User: The target is S-adenosylmethionine decarboxylase proenzyme from the Parcubacteria group.

Target sequence: MKKKFTKTHHIIFDAFDCNKKFLNDEKFILEILFEIPKIIKMRILSGPNLVRDYDKINPGITGFAIIDKSHISIHTFVKTREIYIDVFSCQKFDYQKIKKYLFSKLKVKPEKVETLEIKYPWEK

Starting minibinder: MPAYSIEVKVLRSDLSPEERRYVESFSKLLGAGFSAEDAMLLAASIARRILARFPGKSIEFEITVRNLRTGEARTLPRYSYR

Folding the sequences together gives this model.
């Protein structure tokens, strides 16, 4: 048993040219935070909690939930029409199901979405 | 009344002034519904986001989480990308 580090699964879903009304709607963002755990079959352990970012340049909503050995965060930027969604877990999860849900929910074109599997900059 | 703060501080970078303001705009105040663990995990998520957002840029930044009731602060390890 020679594990030094727990494997981390971190998926980013960044969408651009989003509907500003969706991005500024707390209920809409909260729905996403409740649905992703259901899709990947993980329980919500804490939250979801929202906070409004009243930055004059690019106001938005930040949402966060802790789920089974993982967390979900959402950041919206209303003026630039962006939403950044992170799902982080020590357990593997079905990102394709999350992507399918998010495309349908956000009604965004595939060319306006960037998805990444992030490697932590853990060098040591 | 806020319970935690997250402060994002750019130490050095080749970001434009607009990009720098964008990074620092992730600084925020968290309400009493956020736990210490929530605040720390959210800060880590912000850090990962910043590192992913500007591929090909050189950036070094710190994120500090502060408990506003006790004054206790924790700074996440410095993040850099070259």
């Amino acid at each position: 048993m020679k594990k030094k580090f727990t494997k981390t699964h971190h998926i980013i879903f960044d969408a651009f040219d989003c509907n500003k009304k969706f991005l500024n709607d707390e209920k809409f963002i909260l729905e996403i935070l409740f649905e992703i755990p259901k899709i990947i079959k993980m329980r919500i352990l804490s939250g979801p909690n929202l906070v409004r970012d009243y930055d004059k340049i690019n106001p938005g909503i930040t949402g966060f939930a802790i789920i089974d050995k993982s967390h979900i965060s959402i950041h919206t930027f209303v003026k630039t029409r962006e939403i950044y969604i992170d799902v982080f877990s020590c357990q593997k999860f079905d990102y394709q199901k999350i992507k399918k849900y998010l495309f349908s929910k956000l009604k965004v074109k595939p060319e306006k979405v960037e998805t990444l599997e992030i490697k932590y900059p853990w060098e040591k | 009344m806020p319970a935690y703060s997250i402060e994002v501080k750019v130490l050095r970078s080749d970001l434009s002034p607009e990009e720098r303001r964008y990074v620092e705009s992730f600084s925020k105040l968290l309400g009493a519904g956020f736990s210490a663990e929530d605040a720390m995990l959210l800060a880590a998520s912000i850090a990962r986001r910043i590192l992913a957002r500007f591929p090909g840029k050189s950036i070094e930044f710190e994120i500090t989480v502060r408990n506003l009731r006790t004054g206790e602060a924790r700074t996440l390890p410095r993040y850099s990308y070259r």

Model: The structures and binding effects here are all predictions, not measurements, and may be mistaken.

User: What does I46N do to the binder?

Model: Predicted affinity falls. I46, on the binder's second helix, rests against target H75. The mutant has no reliable pose, but a polar amide probably replaces that nonpolar contact poorly.

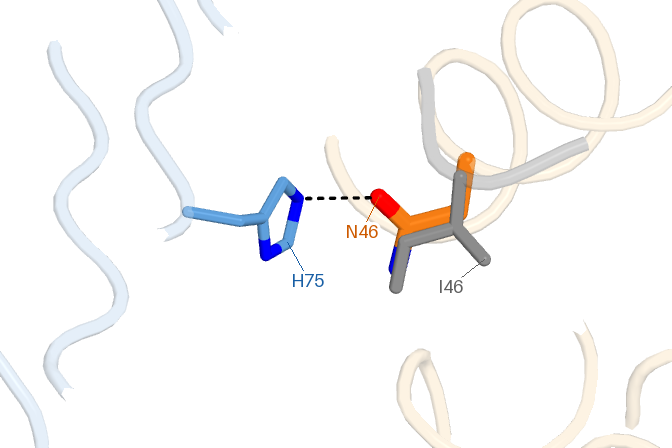
I46N beside target H75, with the old side chain gray, the new one orange and target residues blue. These views use one predicted model apiece and draw its polar contacts as dashes; the text follows the consensus of the predictions, so the two can differ.

User: What about F26D?

Model: It is expected to reduce affinity sharply. F26, on the first helix, lies against target H75 and Y84. The mutant cannot be placed confidently; presumably a small, charged aspartate cannot cover those rings.

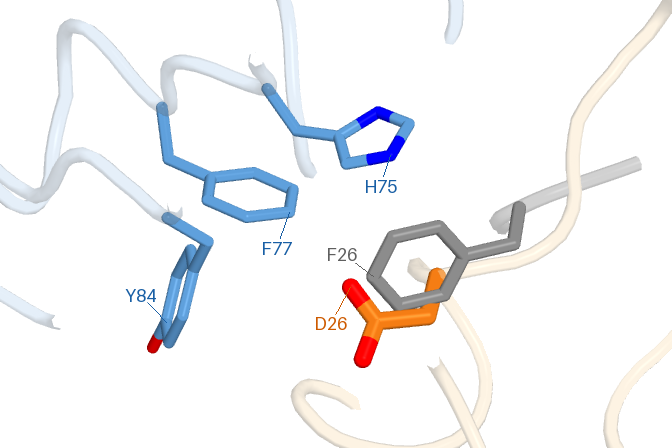
F26D with target H75, F77 and Y84.

User: And R53A?

Model: This mutant is far inferior by the score. The binder's R53, on the second helix, has no stable target contact in the starting design, and the mutant's pose is uncertain, so contacts don't explain the drop.

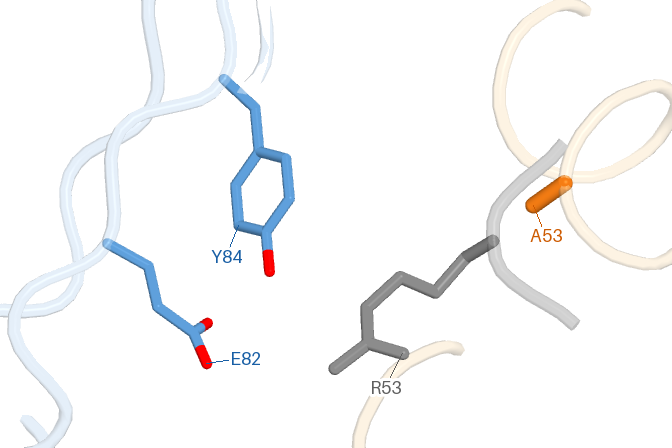
R53A with target E82 and Y84.

User: How does F26V fare?

Model: Predicted affinity falls steeply, and no dependable pose emerges. Valine is nonpolar but short, which suggests that reaching target H75 and Y84 takes size or an aromatic ring as well.

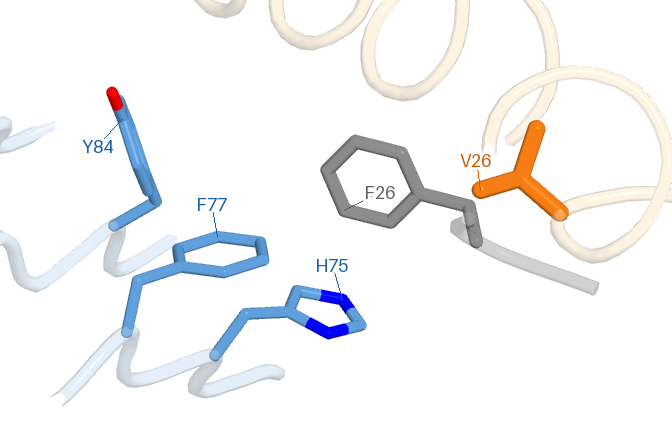
F26V with target H75, F77 and Y84.

User: What happens with Y22D?

Model: It is expected to hurt badly. Y22, on the first helix, leans on target Y84. The mutant's placement is unresolved, but losing contact between the two rings is a plausible cause.

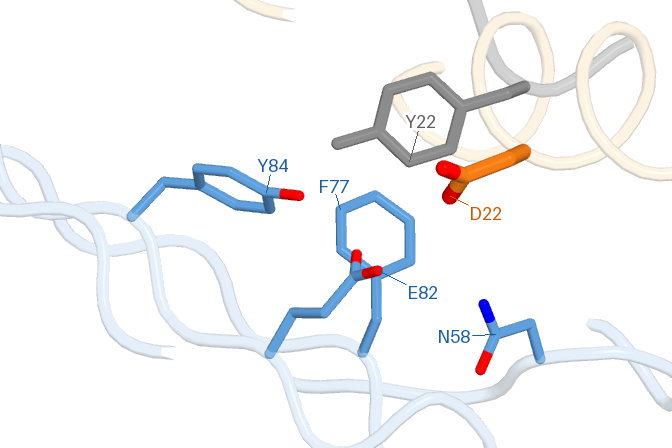
Y22D with target N58, F77, E82 and Y84.

User: And I46L together with R49N?

Model: The pair is inferior by the score and has no reliable pose. Binder I46 touches target H75, while R49, on the same helix, lies against target I12 and Y84 and forms salt bridges with D14 and D86. Asparagine lacks that reach and charge, but leucine's different shape could also matter.

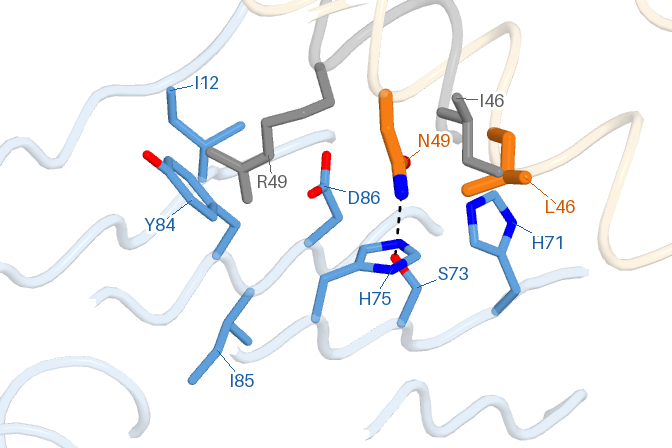
R49N and I46L with target I12, H75, Y84 and D86 among the surrounding residues.

User: What about K28P with D38Q?

Model: Together they are expected to reduce affinity. K28, on a binder strand, makes a salt bridge with target D53 and a hydrogen bond to T62. D38, on the second helix, hydrogen-bonds to target S46 and touches F64. Proline removes a charge and suits strands poorly, but with two mutations and an uncertain pose, the cause stays open.

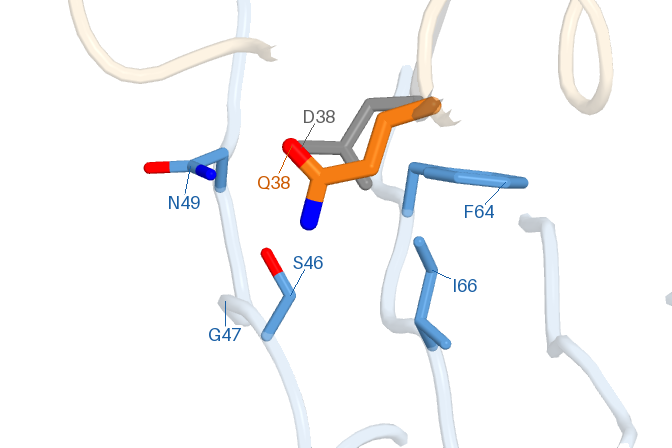
D38Q laid onto the earlier design's pose, near target S46, N49 and F64.

User: And F26Q with E37I?

Model: Predicted affinity falls a long way, leaving no trustworthy pose. The mutant replaces the ring against target H75 and Y84, along with a second-helix glutamate touching target I66. The other F26 mutants make the ring a likely cause, though E37I is never tested alone.

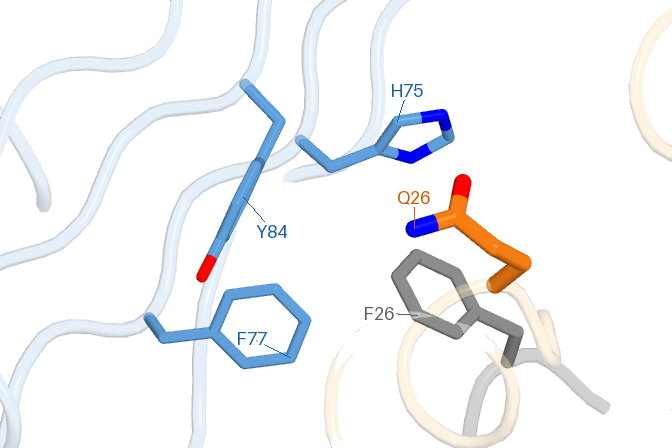
F26Q with target H75, F77 and Y84.

User: What does S45H do?

Model: It is expected to hurt greatly. S45, on the second helix, hydrogen-bonds to target S73. The mutant cannot be placed with confidence; histidine may be too bulky for the gap.

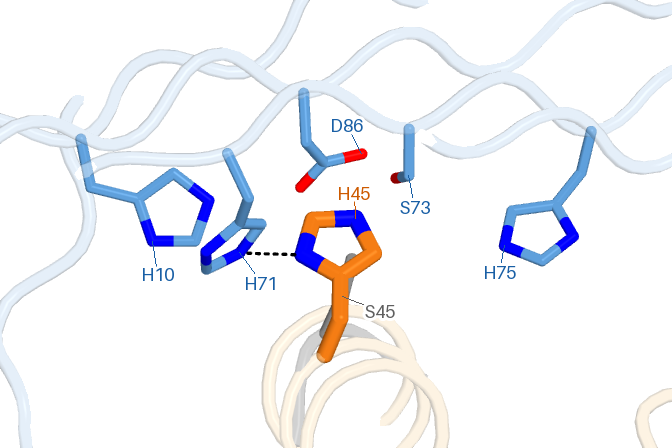
S45H with target H71, S73, H75 and D86 among its neighbors.

User: How about S25K?

Model: Predicted affinity rises sharply, and this becomes the running best. Serine, on the first helix, only grazes target D53 and F77. Lysine lies along target F77 and Y84, hydrogen-bonds to Y84 and forms a salt bridge with E82. Its long carbon chain and charged tip appear to suit aromatic rings bordered by an acid.

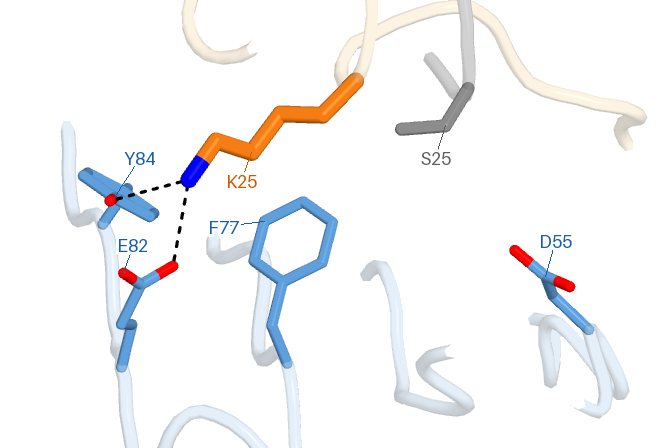
S25K with target D55, F77, E82 and Y84.

User: What does adding G33K do?

Model: Predicted affinity is essentially unchanged, so the mutation is not kept. This binder loop position hydrogen-bonds to target N49 through its backbone in both versions, and the lysine side chain adds no contact.

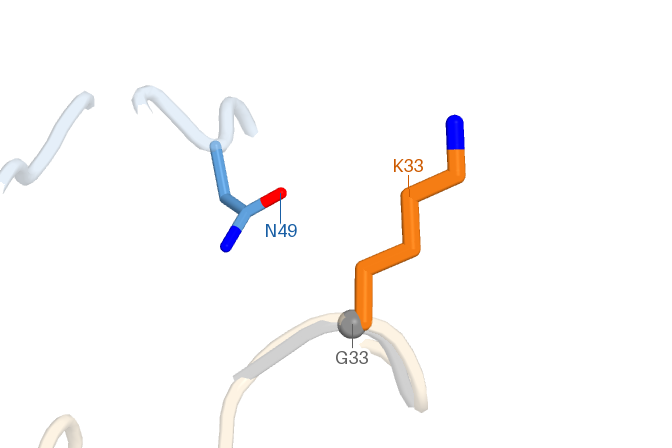
G33K beside target N49.

User: And S58D?

Model: It is expected to enhance affinity, and joins S25K in the running best. Neither residue at this loop position holds a target contact. Elsewhere, binder S45 gains contact with target F88 and R49 lies closer against D86, while R48 loses target H10. Any benefit seems indirect, and these shifts don't clearly explain it.

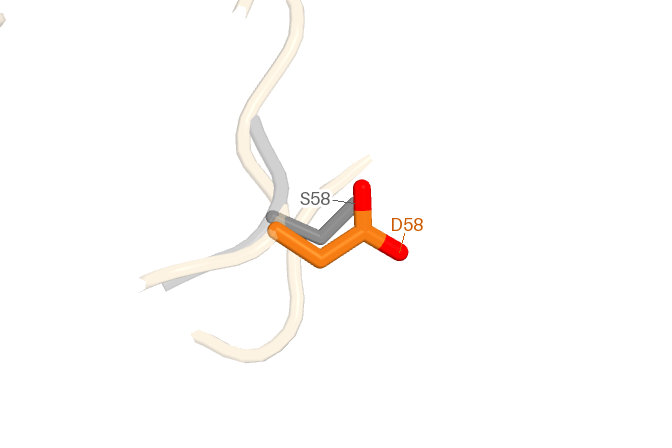
S58D, with no target residue close enough to be drawn.

User: What about Y22S with R49H?

Model: This mutant is far inferior to the running best by the score. Serine at 22 loses target Y84. Histidine at 49 still touches target I12, Y84 and D86, but offers D14 and D86 hydrogen bonds in place of salt bridges. Either loss could contribute, and both positions have appeared in poorer mutants before.

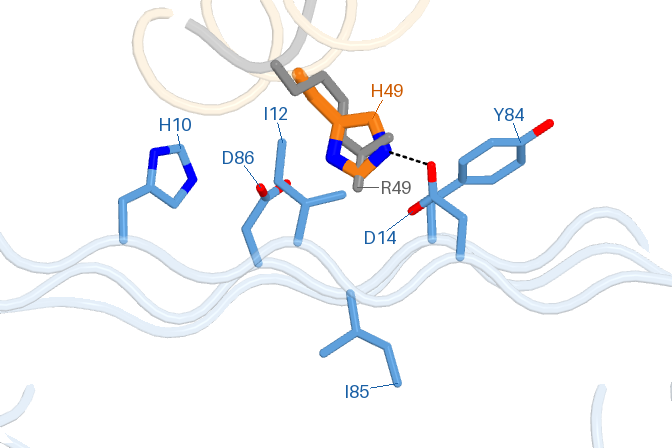
R49H with target I12, D14, Y84 and D86 among the nearby residues.

User: How does A52V fare?

Model: Predicted affinity holds about level, and alanine stays. On the second helix, A52 only brushes target I12, L116, I118 and Y120, whereas valine settles against L116 and I118. However, binder R53 loses the salt bridges it has by now formed with target D14 and E114, and R49 loses some contact with D86, perhaps cancelling the gain.

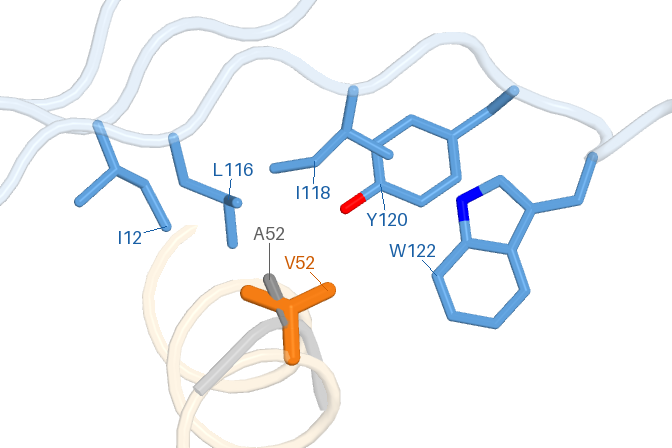
A52V with target I12, L116, I118, Y120 and W122.

User: And S45G with S80R?

Model: The pair is expected to help, and both enter the running best. Glycine gives up the hydrogen bond to target S73 and only skims F88, while loop position 80 has no lasting target contact either way. Binder P2 gains contact with target Y54, and K28 and L29 with target D53; G33 loses its bond to target N49, and F34 its contact with L50. The binder may settle differently, but neither mutation can be credited alone.

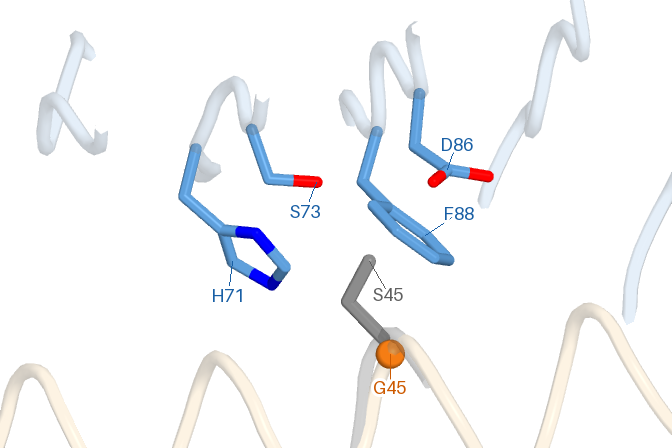
S45G with target H71, S73, D86 and F88.

User: What does A52S do?

Model: Predicted affinity falls markedly, so it is not kept. Serine still touches target I118, as alanine does. Binder G33 and F34 regain their lost contacts, but P2 leaves target Y54, and K28 loses some contact with target D53 and a hydrogen bond to H75. Since valine is tolerated, a hydroxyl may be unwelcome on this nonpolar patch.

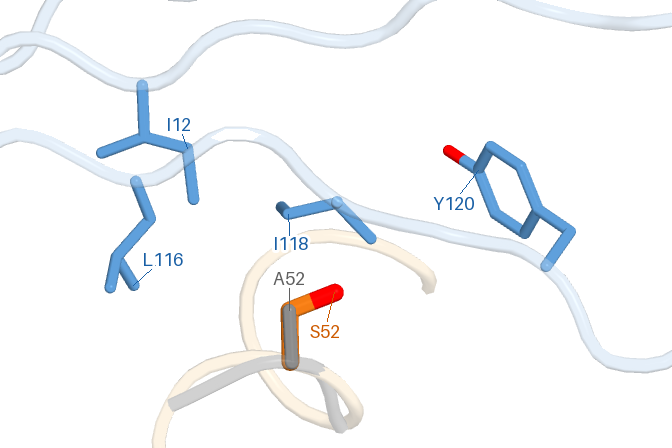
A52S with target I12, L116, I118 and Y120.

User: Which design comes out best overall?

Model: The one carrying S25K, S45G, S58D and S80R. It is far superior to the start by the score, with a confidently predicted interface.

Its sequence: MPAYSIEVKVLRSDLSPEERRYVEKFSKLLGAGFSAEDAMLLAAGIARRILARFPGKDIEFEITVRNLRTGEARTLPRYRYR

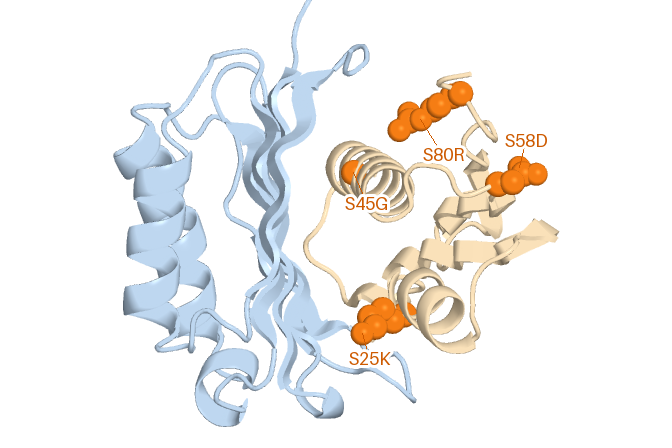
The final complex, with the target pale blue, the binder pale orange and side chains that differ from the start as orange spheres.

User: What does this target want from a binder?

Model: The predictions favor covering the target's exposed strands with rings and nonpolar side chains, and meeting its acids with long, positive ones. Around target H75, F77 and Y84, that means aromatic residues at binder 22 and 26 and isoleucine at 46. K25 pairs with target E82, the clearest single gain, while R49 pairs with target D14 and D86, R53 with D14 and E114, and K28 with target D53.

Binder F34, L41 and L42 cover target F64, and the backbone of L29 and G31 bonds to target Y54 and R52, though none of these binder residues is mutated here.

The predictions also favor a small residue at binder 45 and alanine or valine at 52. They disfavor histidine at 45, serine at 52, asparagine at 46, small or acidic replacements for the two aromatics, and trimming R53, even where its contacts are not evident.